# Fitting a minibinder to an HxlR family regulator

The binder covers a surface of helices and loops where arginines lie among threonines, tyrosines and a few acidic side chains. This surface belongs to an HxlR family transcriptional regulator from Actinomycetes. All structures here are models, and every effect on binding comes from a computed score rather than an experiment.

Target sequence: MSNFDVFLSDCPARTTLGLIGNTWVAVVLVALGEQPRRYTALQARIGGISKKMLTQTLRDLERHGLVARPADHRYHLTELGRSLLDPIGALVRWAEEHTDELLDAQSVAR

Starting binder, 87 residues: SIEEAIEEAVEKAAELLDEYVDENPNKNLTDDDLFDYIYKEFKRIFEEEGGYEVSEISKDTYDELDQFLDELAVKAYKRLERRRRSQ

Computed backbone of the complex, before any changes:
């Protein structure tokens, strides 16, 4: 049984943590958690995402086995991708609850 | 070549989509209906006239194709919506 330790410089789990720390990855996973979507519907659901960014994000998610596009031409969460909705949801809720606090900190750093 | 067959099938399917919308002004067509239509016509032309199978298309090319057909379906749907408003 492999022993993955996030504190090791070559830990494979660090790659996954870096992926899910990306804003567009989190938002795409949440949008697909609502329902499977064709590309244009996904872009329309996510305010401000460019085609370049959406395409790259979907490729990254497919490469990691989190998203698939079967014969129905819609992007779906895989079982693995759906398992991330709870931890991502917790991060989104935290961010939303602390928005004023986070924005105040950014203003001071000017 | 397979690339030429793709381009030809896309062009013909796009023309058929425009005709389909024009010939069915009173149908309650959705963008999903229009996507299903253009993809079905692309596949028929590509396979029956081009002599290939969609499984022969590389993944990168297939993803670009799928996105492009999706965009065409949405454009056709928006044109249909504009006509409904002007009536």
């Amino acid at each position: 049984m492999s022993n993955f330790d996030v504190f090791l410089s070559d830990c494979p789990a660090r790659t996954t943590l870096g992926l899910i720390g990306n804003t567009w990855v989190a938002v795409v996973l949440v949008a697909l958690g609502e329902q499977p979507r064709r590309y244009t519907a996904l872009q329309a659901r996510i305010g401000g995402i460019s085609k370049k960014m959406l395409t790259q994000t979907l490729r990254d998610l497919e490469r990691h086995g989190l998203v698939a596009r079967p014969a129905d031409h819609r992007y779906h969460l895989t079982e693995l991708g759906r398992s991330l909705l709870d931890p991502i949801g917790a991060l989104v809720r935290w961010a939303e609850e602390h928005t004023d606090e986070l924005l105040d900190a950014q203003s001071v750093a000017r | 070549s397979i690339e030429e067959a793709i381009e030809e099938a896309v062009e013909k399917a796009a023309e058929l989509l425009d005709e389909y919308v024009d010939e069915n002004p009173n149908k309650n067509l959705t963008d999903d209906d229009l996507f299903d239509y253009i993809y079905k016509e692309f596949k028929r032309i590509f396979e029956e006239e081009g002599g290939y199978e969609v499984s022969e298309i590389s993944k990168d090319t297939y993803d670009e194709l799928d996105q492009f057909l999706d965009e065409l379906a949405v454009k056709a749907y928006k044109r249909l919506e504009r006509r409904r408003r002007s009536q």

The binder meets the target with helices 2 and 3. Each trial modifies the best design so far and is compared with it.

## The binder's aspartates and their neighbours

Q: Binder Asp31 forms a salt bridge with target Arg38, while Asp63 pairs with target Arg69 near the like-charged Glu62. What do D31S and D63Q do?

A: They rank far worse. Ser31 hydrogen-bonds to target Arg38 and Gln63 to Arg59, but these neutral bonds probably cannot replace the lost salt bridges.

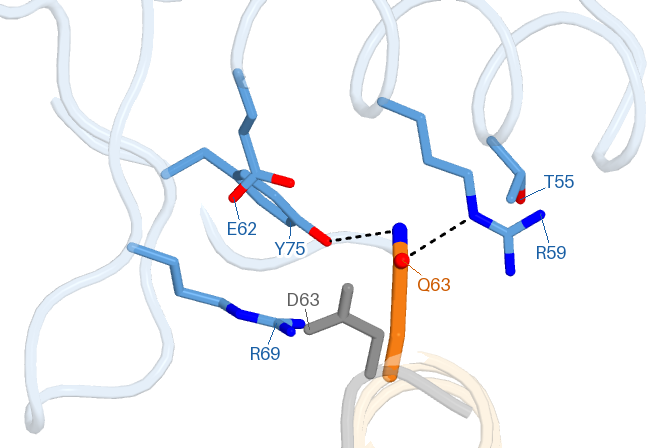
D63Q near target Arg59, Glu62 and Arg69, with the old side chain gray, the new one orange and target residues blue. Here and below, any dashes link polar atoms that lie close in one sampled model; the text counts only contacts that most of the models share.

Q: Binder Phe35 rests against target Arg38 and His73. Asp70 pairs with target Arg38 and hydrogen-bonds to the Thr40 side chain and the backbone of Tyr39 and Thr40. How do F35M and D70L fare?

A: They are predicted to be very harmful, and the binder cannot be placed reliably. Leucine can make none of the aspartate's polar bonds, though losing the aromatic ring may also matter.

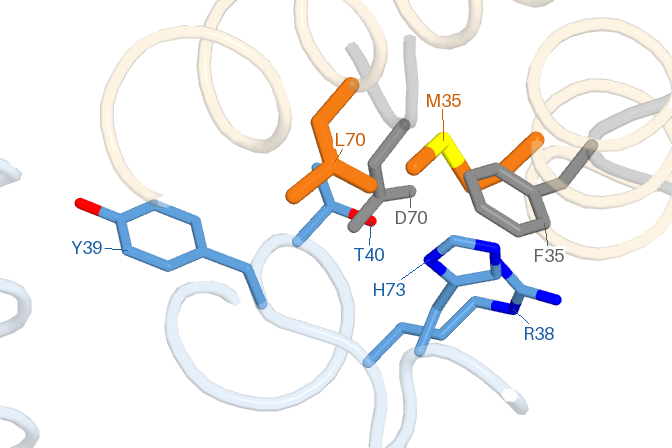
D70L and F35M beside target Arg38, Tyr39, Thr40 and His73.

Q: Binder Tyr62 and Asp63 both contact target Arg69, and Asp70 sits by Arg38 and Thr40. What follows from Y62H, D63N and D70E?

A: The variant is far inferior by the score, with no dependable binding mode. Glutamate keeps the charge but may be too long for the backbone hydrogen bonds; the other substitutions could share the blame.

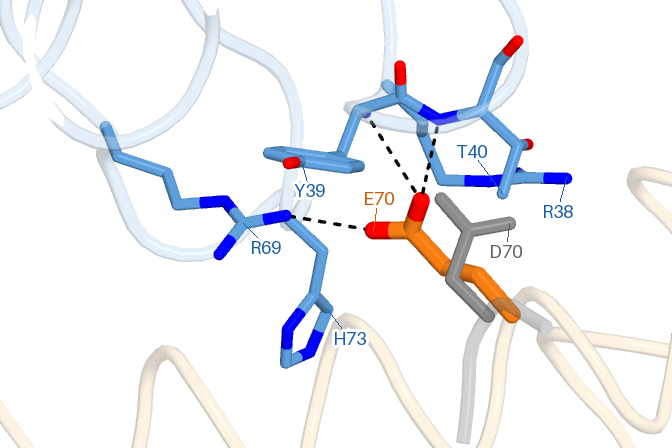
D70E near target Arg38, Tyr39 and Thr40.

Q: Binder Lys59 pairs with target Glu62 and Asp63 with target Arg69, though each also lies near a like charge. What about K59F with D63N?

A: This pair underperforms in silico. Both new residues only graze target Glu62, and Asn63 also brushes Tyr75, so two salt bridges seem to be traded for little.

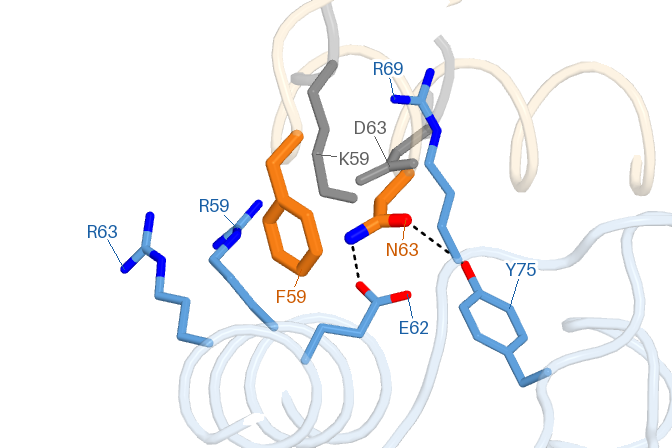
D63N and K59F near target Glu62, Arg69 and Tyr75.

## Around target Thr55 and Arg59

Q: Binder Phe35 lies against target Arg38 and His73, Asp63 pairs with Arg69, and Gln67 leans on target Tyr39. How do F35Y, D63M and Q67H compare?

A: They rank better and are carried forward. Tyr35 adds a hydrogen bond to target His73, Met63 nestles against Leu58, Arg59, Glu62 and Tyr75, and His67 hydrogen-bonds to Thr55 and Tyr75. Binder Asp60 and Glu64 also gain salt bridges to target Arg59. Covering this partly nonpolar patch plausibly helps, although no single substitution can be credited.

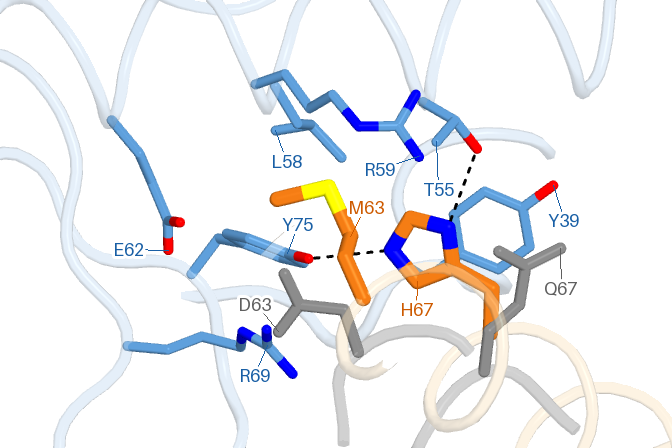
D63M and Q67H among target Tyr39, Thr55, Leu58, Arg59 and Tyr75.

Q: Binder Asp31 and Asp60 pair with target Arg38 and Arg59, respectively. What is the effect of D31W and D60R?

A: They underperform badly in silico. Trp31 settles against target Ala41, and Arg60 puts a positive charge beside Arg59. Two attractions disappear and a repulsion appears, which likely explains the drop.

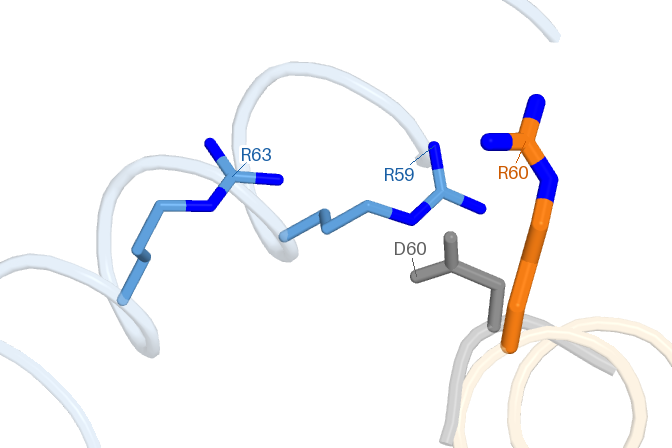
D60R beside target Arg59 and Arg63.

Q: Binder Tyr35 and Tyr39 touch target His73, while His67 hydrogen-bonds to target Thr55 and Tyr75. What do Y35W, Y39N and H67R bring?

A: The result ranks far worse. Trp35 and Asn39 still touch target His73, and Arg67 rests on target Tyr39, but the hydrogen bonds from positions 35 and 67 are gone. Packing alone appears insufficient.

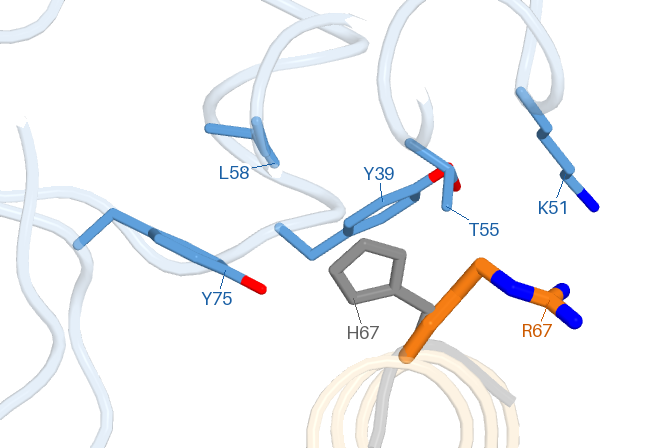
H67R near target Tyr39, Thr55 and Tyr75.

Q: Binder Asp60 pairs with target Arg59, and His67 links target Thr55 and Tyr75. How do D60F and H67Q perform?

A: They are predicted to be very harmful. Phe60 touches target Arg59 without a salt bridge, and Gln67 bonds to Thr55 but misses Tyr75. Either loss could contribute.

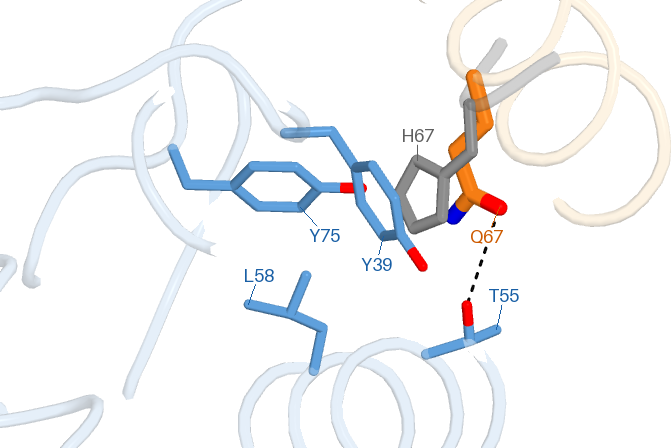
H67Q near target Tyr39, Thr55 and Tyr75.

## Around target Arg69 and along helix 3

Q: Binder Glu56, in a loop, has no stable partner. Tyr62 leans on target Arg69, and Asp66 forms a salt bridge with it. What happens with E56D, Y62K and D66L?

A: The variant is superior by the score and becomes the best design so far. Asp56 stays free, Lys62 only skims target Arg69, and Leu66 lies against it. Binder Tyr35 shifts its hydrogen bond to the target His73 backbone, and binder Asp36 pairs with Arg74. Leucine may suit the arginine's hydrocarbon stem, but the rearrangement could matter as much.

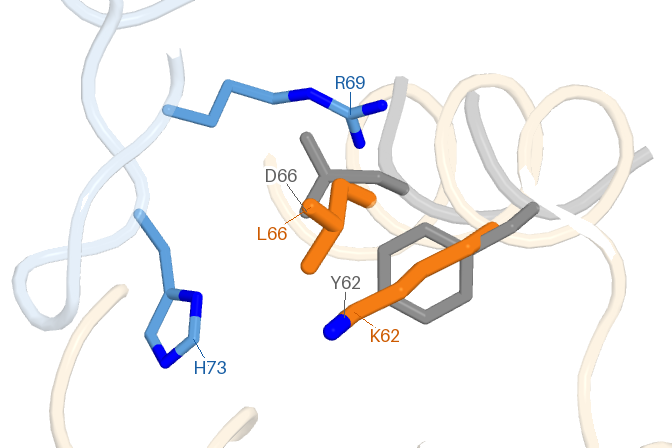
D66L and Y62K near target Arg69 and His73.

Q: Binder Asp31 and Asp70 both pair with target Arg38, and Asp70 also bonds to Tyr39 and Thr40. What comes of D31N and D70W?

A: They rank far worse, leaving the binder's placement uncertain. Both charges are removed, and tryptophan probably fits poorly where a small carboxylate meets the backbone.

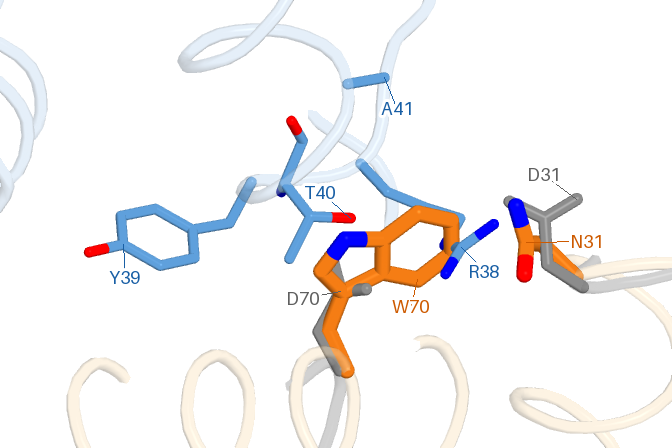
D70W and D31N, overlaid on the earlier design's pose, near target Arg38, Tyr39 and Thr40.

Q: Binder Lys59 now hardly reaches target Glu62 and Arg69, while Glu64 pairs with target Arg59. What do K59N and E64Q change?

A: They are predicted to be harmless but bring no clear gain, and are not kept. Asn59 hydrogen-bonds to target Glu62 and Arg69, perhaps offsetting the salt bridge that Gln64 gives up.

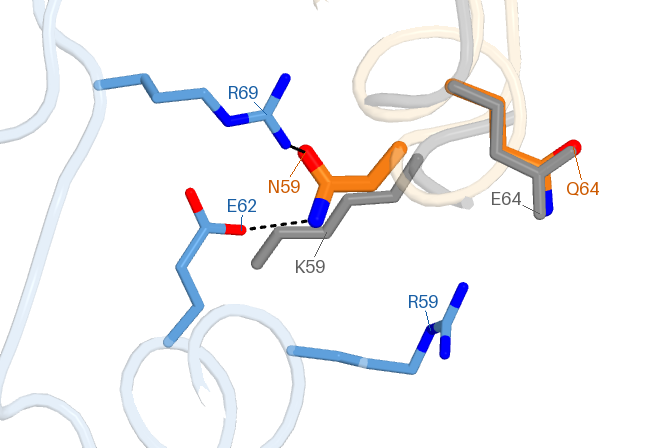
K59N and E64Q near target Arg59, Glu62 and Arg69.

Q: Binder Asp36 pairs with target Arg74, Leu66 rests on Arg69, and Glu71 contacts target Tyr39 and pairs with Lys51. How do D36A, L66E and E71N fare?

A: They are inferior by the score. Glu66 gains a salt bridge to target Arg69 and a hydrogen bond to His73, but Ala36 loses contact and Asn71 retains very little. One new charge pair apparently fails to repay two lost ones.

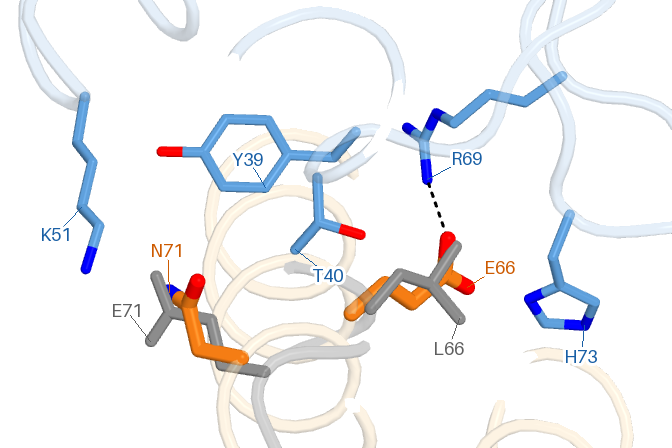
E71N and L66E near target Tyr39, Lys51, Arg69 and His73.

Q: Binder Lys62 skims target Arg69, and Met63 fits against target Leu58, Arg59, Glu62, Arg69 and Tyr75. What about K62D and M63Q?

A: The pair ranks worse, although Asp62 pairs with target Arg69 and Gln63 hydrogen-bonds to Arg59 and Tyr75. Methionine's broad nonpolar contact may be worth more, and binder Asp36 also loses its bridge to target Arg74.

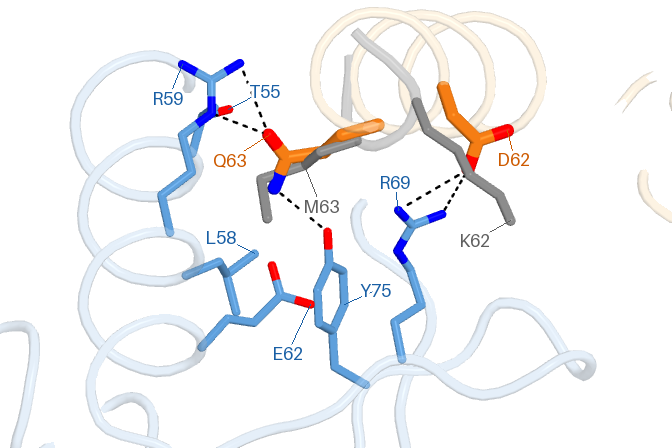
M63Q and K62D near target Leu58, Arg59, Arg69 and Tyr75.

## The periphery and the aromatic contacts

Q: Neither binder Glu8, in helix 1, nor Lys75, in helix 3, touches the target consistently. What do E8K and K75A do?

A: They outperform the best design so far in silico and are kept. Neither new residue makes steady contact. Elsewhere, binder Tyr35 and Tyr39 now hydrogen-bond to target Asp72, and Asp36 switches from Arg74 to His73. The effect is presumably indirect, and the contacts do not reveal its cause.

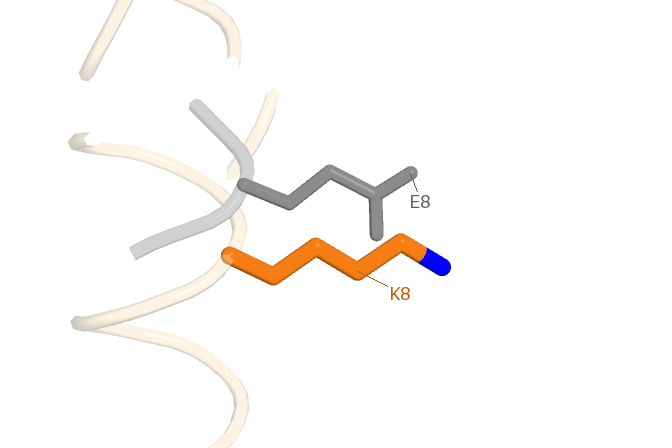
E8K, with no target residue close enough to draw.

Q: Binder Tyr39 hydrogen-bonds to target Asp72, and Leu66 lies against target Arg69 and Asp72. What follows from Y39S and L66Q?

A: They underperform heavily in silico. Ser39 loses contact, Gln66 hydrogen-bonds to target Arg69, and binder Tyr35 and Lys62 lose their bonds to Asp72. The weakened hold on that loop is a likely cause.

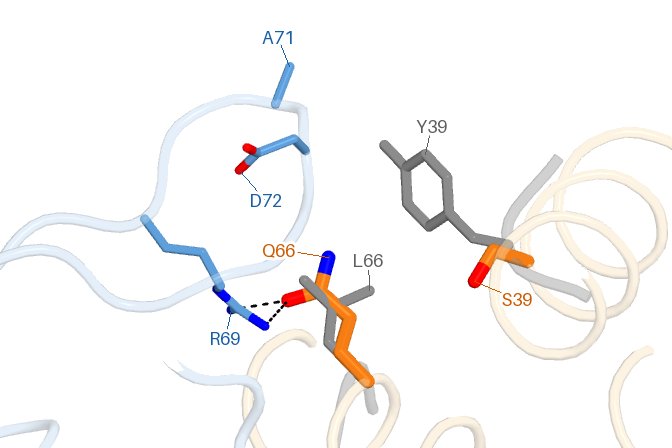
L66Q and Y39S near target Arg69, Ala71 and Asp72.

Q: Binder Lys62 now pairs with target Asp72, and His67 bonds to target Thr55 and Tyr75. How do K62H and H67Y compare?

A: They are predicted to be harmful. His62 bonds to target Arg69 instead, and binder Tyr35 and Tyr39 also give up their bonds to Asp72. Tyr67 lies against target Tyr39 and Lys51 without histidine's hydrogen bonds, perhaps because it is too long.

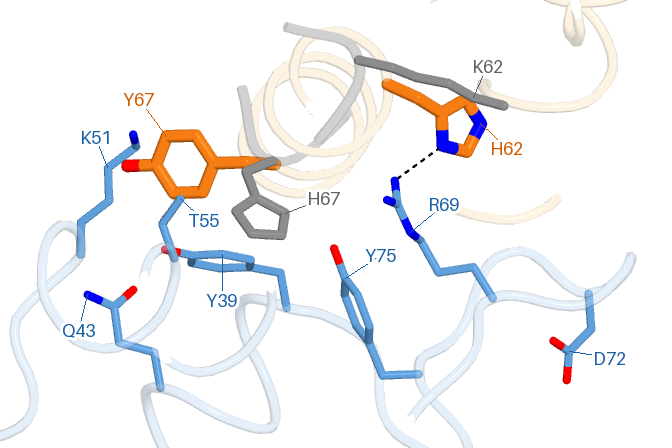
H67Y and K62H near target Tyr39, Lys51, Thr55, Arg69 and Asp72.

Q: Binder Tyr35 lies against target Arg38 and His73 and bonds to the Asp72 backbone, while Glu71 pairs with target Lys51. What is the effect of Y35K and E71W?

A: The variant is far inferior by the score, and no trustworthy complex emerges. Lysine would bring positive charge near target Arg38 and tryptophan cannot pair with Lys51, so either could be responsible.

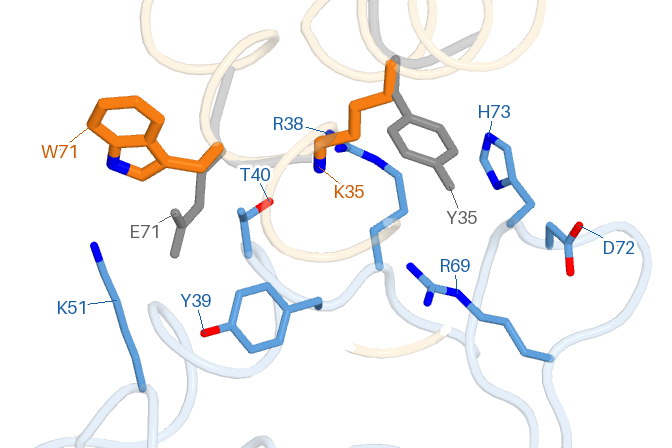
E71W and Y35K, overlaid on the earlier design's pose, near target Arg38, Lys51 and His73.

## The interface as a whole

The best design overall carries E8K, F35Y, E56D, Y62K, D63M, D66L, Q67H and K75A. It ranks far better than the start, and its interface is predicted with confidence.

Final binder: SIEEAIEKAVEKAAELLDEYVDENPNKNLTDDDLYDYIYKEFKRIFEEEGGYEVSDISKDTKMELLHFLDELAVAAYKRLERRRRSQ

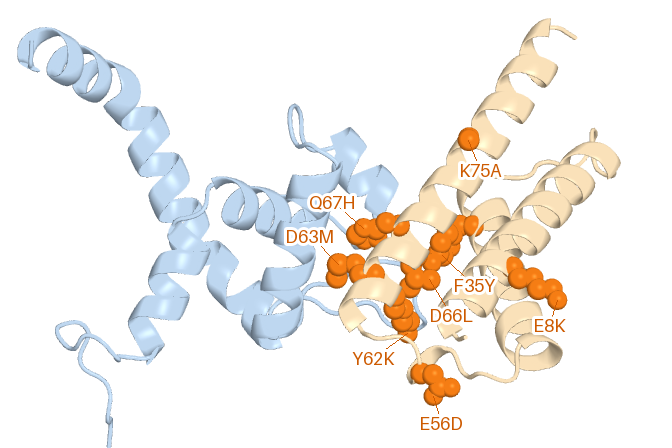
The final complex, with the target pale blue, the binder pale orange and side chains that differ from the start as orange spheres.

Because substitutions came in groups, preferences at single positions are inferences. The predictions favor acidic binder residues facing the target's positive charges: Asp31 and Asp70 at Arg38, Asp60 at Arg59, and Glu71 at Lys51. Asp70 looks especially demanding, since every variant replacing it, even with glutamate, lacks a reliable pose.

They also favor nonpolar Met63 against target Leu58 and Tyr75, Leu66 along target Arg69, and His67 bonding to target Thr55 and Tyr75. Binder Tyr35, Tyr39 and Lys62 hold the target loop around Asp72, while positions 59 and 64 appear more tolerant.

The predictions argue against stripping the acids from target Arg38, placing positive charge beside Arg38 or Arg59, shrinking binder Tyr39, and exchanging the nonpolar contacts at 63 and 66 for polar bonds.